# Mutating an antibody Fv against the UPF0102 protein DCR65_00525

The target is the UPF0102 protein DCR65_00525 from Gammaproteobacteria.

Target sequence: MTRHVEPPAPPADQRHARGRAAEQAALTAAESAGFSLVARNYRCRRGEIDLILTDQGVLVFVEVRYRSHPAFGDGAASITATKRRRIIAAATHFLGTCYRRTLPPCRFDVVSVSPPNYRVDWIRNAFGLDF

Starting Fv, with heavy and light chains each numbered sequentially: VH: QVQLVQSGAEVKKPGSSVKVSCKASGGTLSDYYIHWVRQAPGQGLEWMGGIDPEEGITDYNQRFKGRVTITADESTSTAYMELSSLRSEDTAVYYCARSLILFYWIGPIDYWGQGTLVTVSS VL: DIVMTQTPLSLSVTPGQPASISCRSSQSLPEIFGSIYLHWYLQKPGQSPQLLIYFVSKRASGVPDRFSGSGSGTDFTLKISRVEAEDVGVYYCMQQQQNPSTFGQGTKLEIK

Here is the predicted structure of the unmutated complex.
């Protein structure tokens, strides 16, 4: 008699697992669309960004959001001003670290990942610099 | 409003060094990336470099390789530019200027200090 | 380095008349986060430079609407629809796409 019983993941472990799965779903969709991976989970003191990709020579900074409820009041995920500032800070830190001579063409994208089956909704040029 | 107040004019001999200060008043230096730009008499503007004051990360115009050192002291809200091995062609007004730190060196420079005249003569 | 070339280098204008200043970059300036890092500065006589236009076309705080900027690629223009006496000074374009950031040579605007 064989029974596979997995203990329930702690809430924090569940959120980590869903976050990694959502990020992987976004990356899989991006690679299928011809994007290349540059970095994952880039962090600095002032912020963080989930994925950094290239799309035909354009550097793409991607925030990945998992939405547990497919019905959305706003459609695609909305990003708070505080969250945008953290994403911008990480992106500009990455540029200042890795592109110290010449800035490449760049954009910010947002990806919503939702049930069923980690459906990917990709929003190109989701926001710019807030100046 | 954060103001940038620079140290006073200096007269230097060739081969010596100068250190110009730039003090932020009315706010916090670490909210800004601090640029240094110079202007020789009757000439245009030349970007020398800059600094992230909190992390101490610097960027330099390679033209000044090895002669310019940019530093910051957060406790006094003051940035510094030191230029060594001075030549007569280094006679210029030296400006500090700022952009929002969020944008590092790629942000628009939106405020300039009053400038510091450095005269290099024998 | 990206060379910024301004024309004309000197401009004498009758008050109330328009003025136009050209800035050309030696390399195309692409969009970085939806913006082109090309700015215009005015240095009035005896003063520090001041930001006039940023990201090609956006006016800095307190800049009158008679100032406008446009352009893309390698070609950028600053226009003053009606020149006033307070507009006297030297105008500089600046790029921030490539280290070092570089300025044009300047355009001196005078009143006829």
């Amino acid at each position: 008699m064989t029974r596979h019983v997995e203990p329930p993941a702690p809430p924090a472990d569940q959120r980590h697992a869903r976050g990694r799965a959502a990020e992987q779903a976004a990356l899989t969709a991006a690679e299928s669309a011809g994007f290349s991976l540059v970095a994952r989970n880039y962090r600095c003191r002032r912020g963080e960004i989930d994925l950094i990709l290239t799309d035909q020579g354009v550097l793409v900074f991607v925030e990945v959001r998992y939405r547990s409820h497919p019905a959305f009041g706003d459609g695609a995920a909305s990003i708070t001003a505080t969250k945008r500032r953290r994403i911008i800070a990480a992106a500009t830190h990455f540029l200042g670290t890795c592109y110290r001579r010449t800035l490449p063409p760049c954009r910010f994208d947002v990806v919503s990942v939702s049930p069923p089956n980690y459906r990917v909704d990709w929003i190109r040029n989701a926001f710019g610099l807030d100046f | 409003q954060v103001q940038l107040v620079q140290s006073g004019a200096e007269v230097k001999k060739p081969g010596s060094s100068v250190k110009v200060s730039c003090k932020a008043s009315g706010g916090t230096l670490s909210d800004y990336y601090i640029h240094w730009v110079r202007q020789a008499p009757g000439q245009g503007l030349e970007w020398m470099g800059g600094i992230d004051p909190e992390e101490g990360i610097t960027d330099y115009n390679q033209r000044f390789k090895g002669r310019v050192t940019i530093t910051a002291d957060e406790s006094t809200s003051t940035a510094y530019m030191e230029l060594s091995s001075l030549r007569s062609e280094d006679t210029a007004v030296y400006y500090c200027a700022r952009s929002l730190i969020l944008f590092y060196w790629i942000g628009p420079i939106d405020y300039w200090g009053q400038g510091t005249l450095v005269t290099v003569s024998s | 380095d990206i060379v910024m070339t301004q024309t004309p280098l000197s401009l004498s204008v009758t008050p109330g008349q328009p003025a136009s200043i050209s800035c050309r970059s030696s390399q195309s300036l692409p969009e970085i986060f939806g913006s082109i890092y090309l700015h215009w500065y005015l240095q009035k006589p005896g003063q520090s430079p001041q930001l006039l236009i940023y990201f090609v076309s956006k006016r800095a705080s307190g800049v009158p609407d008679r100032f406008s900027g446009s352009g893309s690629g390698t070609d950028f223009t600053l226009k003053i629809s009606r020149v006033e006496a307070e507009d006297v000074g030297v105008y500089y374009c600046m790029q921030q796409q490539q280290n070092p950031s570089t300025f044009g040579q300047g355009t001196k605007l005078e009143i006829k």

All structures and effects on binding described here are computed predictions, and none is a laboratory measurement.

## Candidate 1

This candidate tries Q to R at light position 98 and N to D at light position 99, and predicted binding drops sharply. In the starting design, light Q98 lies against target R101 and hydrogen bonds to target T102, while light N99 hydrogen bonds with target R100 and R101.

The mutant cannot be placed on the target reliably, so its contacts are unknown. A new arginine beside two target arginines may be repelled, though the two mutations are not tested separately. The starting design stays.

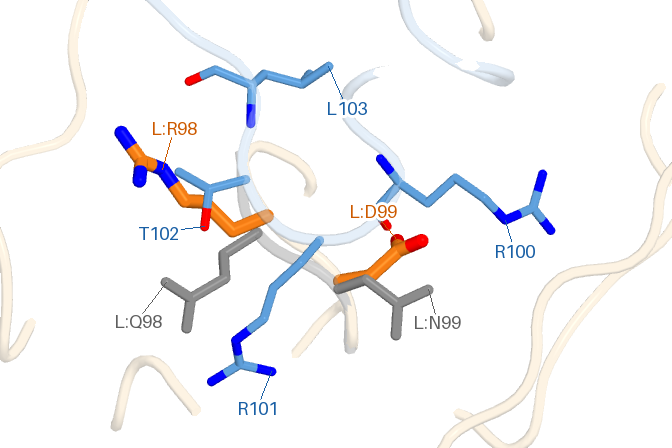
Q to R at light 98 and N to D at light 99 are laid onto the earlier pose, with old side chains gray, new ones orange and target R100, R101, T102 and L103 blue. Each close-up shows one of several predicted models, with close polar atoms joined by dashes; the text counts only contacts that most of the models share.

## Candidate 2

For S to G at heavy position 30 with P to A at light position 30, the predicted verdict is neutral. Heavy position 30 only grazes target R46, and light position 30 only grazes target P105, both before and after. Trimming such peripheral side chains seems to cost little and offer little. Neither mutation is kept.

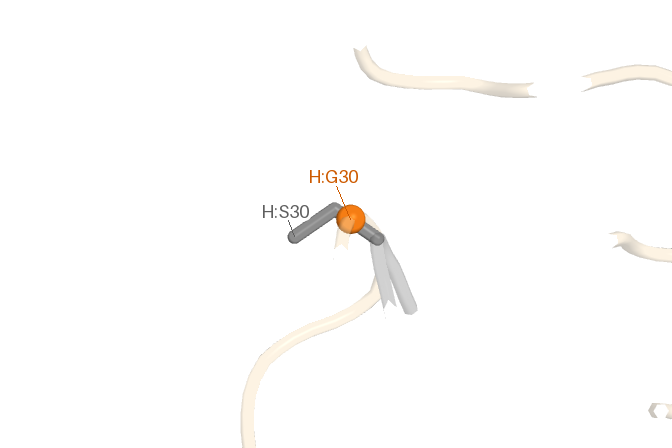
S to G at heavy 30 is shown, with no target residue near enough to draw.

## Candidate 3

Following E to N at heavy position 55, modelled binding is enhanced. The glutamate, in CDR-H2, brushes target R45 and H93, and the asparagine has no lasting contact.

The larger differences lie elsewhere. In CDR-H3, heavy L102 leaves target A89 for L129 and F131, and heavy F103 gains target R85. Meanwhile heavy E54 loses its packing and salt bridge with target R45. The benefit may be indirect, coming from a better seating of the hydrophobic loop. This becomes the best design so far.

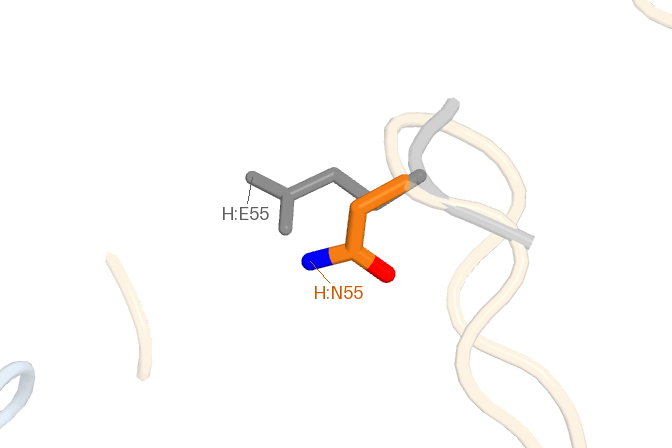
E to N at heavy 55 is shown with the old binder laid onto the new pose and no target residue near enough to draw.

## Candidate 4

With P to V at light position 30, the Fv is predicted to bind more loosely than the best design so far. The proline by now rests against target P105, a contact that valine fails to hold. Heavy L102 and F103 also lose their recently gained packing, and new light-chain contacts with target R101 do not compensate.

Alanine is tolerated here in candidate 2, so the trouble may be valine's branched shape more than the missing proline ring, although the backgrounds differ. The proline stays.

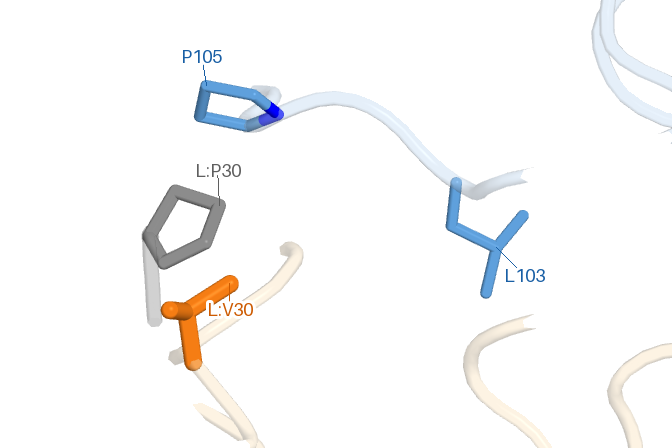
P to V at light 30 is shown beside target L103 and P105.

## Candidate 5

Swapped into the best design so far, W to V at heavy position 105 and G to N at light position 34 boost predicted binding. The tryptophan spreads over target T92, L95, L103, L129 and F131, whereas valine keeps only T92. In CDR-L1, the glycine hardly reaches target C106, but asparagine lies against target N125 and hydrogen bonds to the backbone of N125 and F127. Heavy F103 also gains target R46.

An amide side chain suits exposed backbone, and these bonds may outweigh the lost packing, but neither mutation can be credited alone. Both are carried forward.

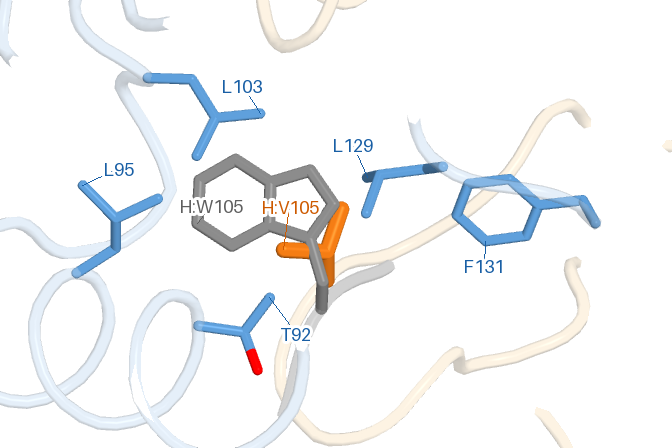
W to V at heavy 105 is shown with target T92, L95, L103, L129 and F131.

## Candidate 6

Taken together, L to D at heavy position 102 and F to E at heavy position 103 appear strongly unfavorable in the prediction. Heavy L102 normally sits among target I88, L129 and F131, while heavy F103 covers target R46, R85, I88 and A89. No trustworthy pose emerges for the mutant.

The nearby arginines might seem to invite acids, but much of this surface is nonpolar. Burying carboxylates there probably strips away their water for little return. Both mutations are dropped.

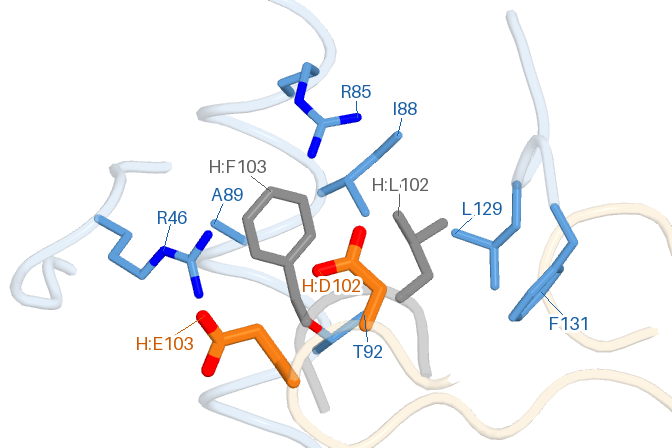
L to D at heavy 102 and F to E at heavy 103 are laid onto the earlier pose near target R46, R85, I88, A89, L129 and F131.

## Candidate 7

Trying N to P at light position 34 makes computed binding fall steeply. The hydrogen bonds to the backbone of target N125 and F127 disappear, the proline merely skims target L129, and the Fv takes a different pose.

Proline cannot donate a hydrogen bond and also restricts the loop's backbone, and either property could account for the loss. Light N34 stays.

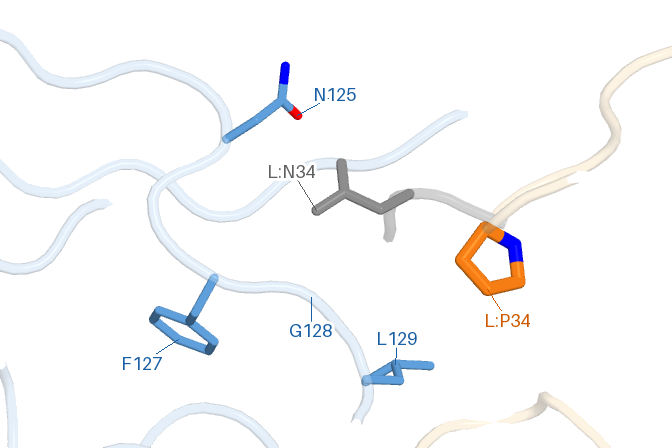
N to P at light 34 is shown with target N125, F127, G128 and L129.

## Candidate 8

For F to V at heavy position 103 with N to T at light position 34, the computed verdict is a loss. Valine retains target A89 but gives up the phenylalanine's contacts with R46, R85 and I88. Threonine still touches target N125, without the asparagine's hydrogen bonds to the backbone.

Both replacements branch close to the main chain and may lack the necessary reach. How they share the loss is unclear, and neither is kept.

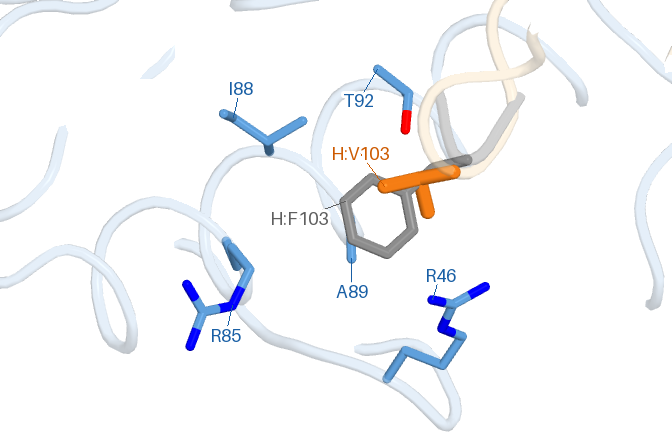
F to V at heavy 103 is shown with target R46, R85, I88, A89 and T92.

## Candidate 9

After V to A at light position 56 and N to L at light position 99, binding is predicted to improve. Light position 56, in CDR-L2, makes no stable target contact in either form. Light N99 at this stage only brushes target R101, while leucine nestles against target M1 and R101 and forms a main-chain hydrogen bond with R101.

Leucine suits both methionine and the aliphatic stem of arginine. That makes it the likelier contributor, though the pair is not separated. Both mutations join the best design so far.

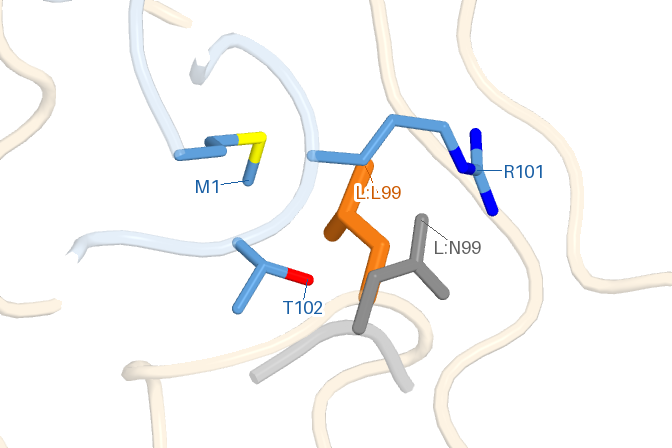
N to L at light 99 is shown with target M1, R101 and T102.

## Candidate 10

With I to Y at heavy position 101 and L to D at light position 99, predicted binding is about level with the best design so far. The isoleucine's packing against target R3 is lost, and tyrosine only grazes target F131. The aspartate loses target M1 but keeps the packing and main-chain bond with target R101 and adds a salt bridge to it. Heavy D59 also gains a salt bridge to that arginine.

Charge pairing may be offsetting lost packing. The tolerance of aspartate here also points toward light R98 as the problem in candidate 1, albeit in another background. Neither mutation is adopted.

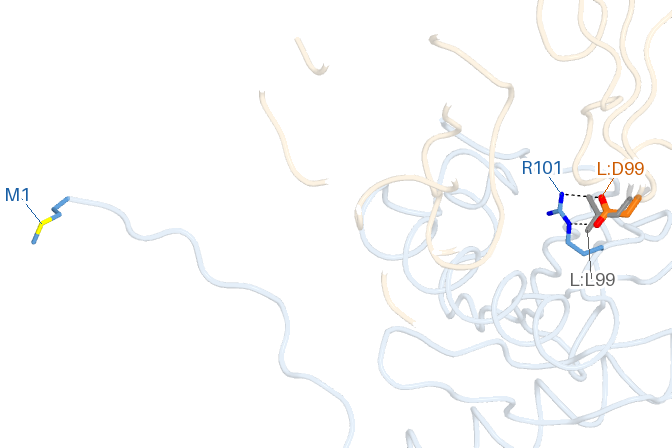
L to D at light 99 is shown with target M1 and R101.

## Candidate 11

Placed in the best design so far, N to H at heavy position 55 and Q to M at light position 97 severely impair modelled binding. Heavy N55 has just a glancing contact with target H4, and histidine has no steady partner. Light Q97 hydrogen bonds to the backbone of target L103 through both its main chain and its side chain, and methionine keeps only the main-chain bond.

Heavy E54 gains a salt bridge to target R46, and heavy I57 and V105 pick up target R100 and L129 respectively, without rescuing the design. The missing glutamine amide is a plausible cause, but the contacts do not fully explain so large a loss. Both mutations are set aside.

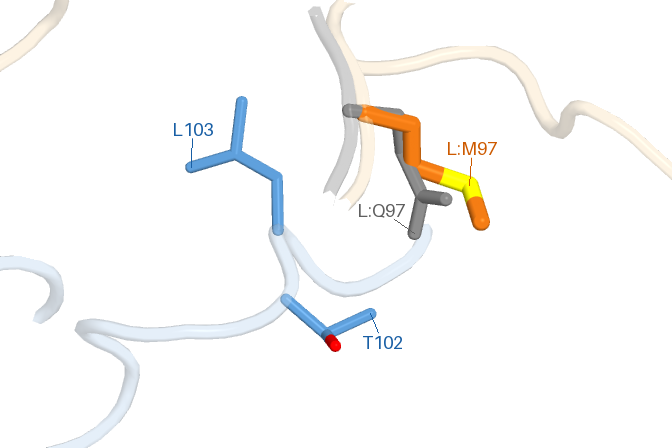
Q to M at light 97 is shown with target T102 and L103.

## Candidate 12

As a pair, L to W at heavy position 102 and Y to W at heavy position 104 appear to disfavor binding in the model. Heavy W102 keeps target I88 and F131 and trades L129 for R85. Heavy Y104 lies among target R3, V5, E6, R46, A89, T92 and H93, with hydrogen bonds to R3, E6 and T92. Its replacement touches only target G96.

Two bulky indoles may be more than the loop can seat here, and a new hydrogen bond from light Q98 to target T102 does not make up the difference. The pair is discarded.

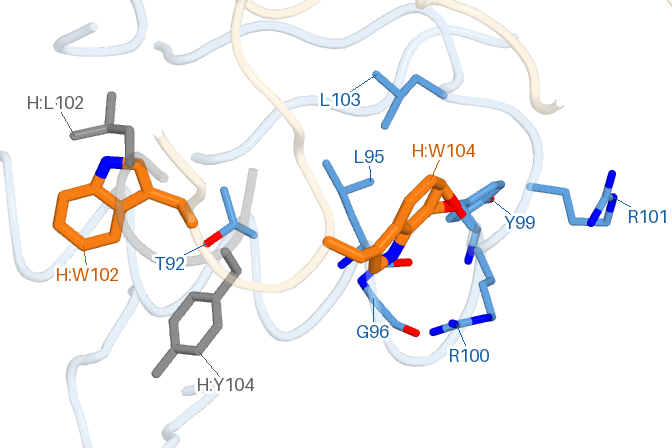
L to W at heavy 102 and Y to W at heavy 104 are shown near target T92, L95, G96, Y99 and L103, with the old binder laid onto the new pose.

## Candidate 13

This candidate tries Y to T at heavy position 104 and V to L at heavy position 105, and predicted binding holds steady. Threonine gives up most of the tyrosine's network but touches target T92 and hydrogen bonds to its backbone. Leucine keeps the valine's contact with target T92 and extends to L129.

The leucine may compensate, or the tyrosine may matter less than its broad footprint suggests. The best design so far is unchanged.

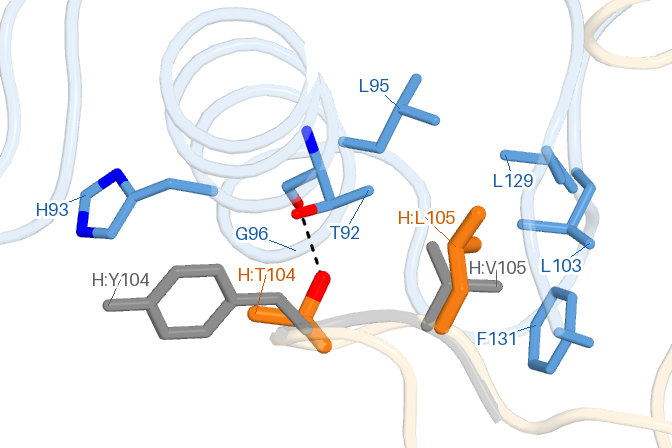
Y to T at heavy 104 and V to L at heavy 105 are shown with target T92, H93, L95, L103, L129 and F131.

## Candidate 14

For Y to S at heavy position 33, the modelled verdict is neutral. The tyrosine, in CDR-H1, leans on target M1, and serine has no persistent contact. This packing seems to be worth little, perhaps because chain ends are often mobile. The mutation is not kept.

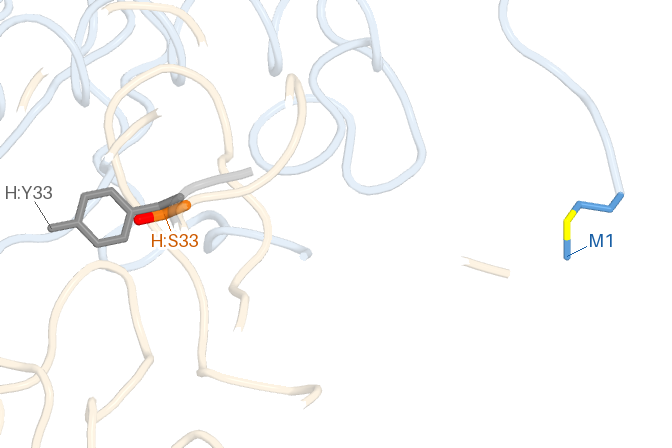
Y to S at heavy 33 is shown beside target M1.

## The overall best design

Candidate 9 is the overall best and is predicted to bind far better than the start. It carries E to N at heavy 55, W to V at heavy 105, G to N at light 34, V to A at light 56 and N to L at light 99.

Final sequence: VH: QVQLVQSGAEVKKPGSSVKVSCKASGGTLSDYYIHWVRQAPGQGLEWMGGIDPENGITDYNQRFKGRVTITADESTSTAYMELSSLRSEDTAVYYCARSLILFYVIGPIDYWGQGTLVTVSS VL: DIVMTQTPLSLSVTPGQPASISCRSSQSLPEIFNSIYLHWYLQKPGQSPQLLIYFASKRASGVPDRFSGSGSGTDFTLKISRVEAEDVGVYYCMQQQQLPSTFGQGTKLEIK

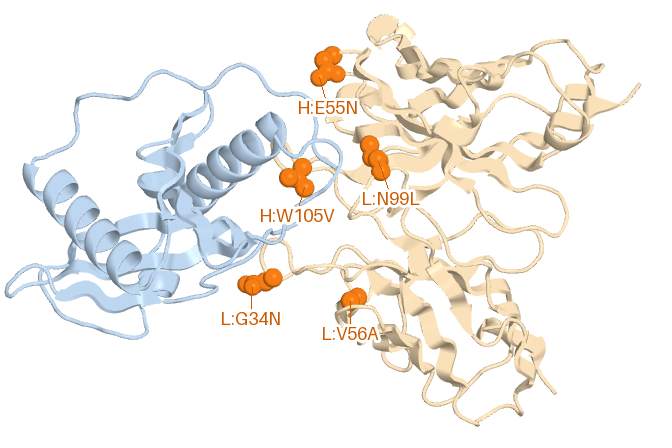
The final complex shows the target in pale blue and the binder in pale orange, with side chains that differ from the start as orange spheres.

## What this target wants from a binder

The predictions favor a hydrophobic CDR-H3, with leucine at heavy 102 against target I88, L129 and F131, and phenylalanine at heavy 103 across target R46, R85, I88 and A89. Light F33 occupies a largely nonpolar site around target F61, L95 and F108 in both the starting and final designs, though no candidate tests it.

Where the target exposes backbone, they favor amide side chains: light N34 near target N125 and F127, and probably light Q97 at target L103. Light 99 can meet target R101 with either leucine or aspartate, and heavy 55 does better with asparagine than glutamate. Heavy 33 tolerates a smaller residue, as do heavy 104 and 105 in the combinations tried.

They argue against proline at light 34 and valine at light 30. On the less direct evidence of paired mutations, they also disfavor acids at heavy 102 and 103, tryptophans at heavy 102 and 104, short branched residues at heavy 103 and light 34, methionine at light 97 and arginine at light 98.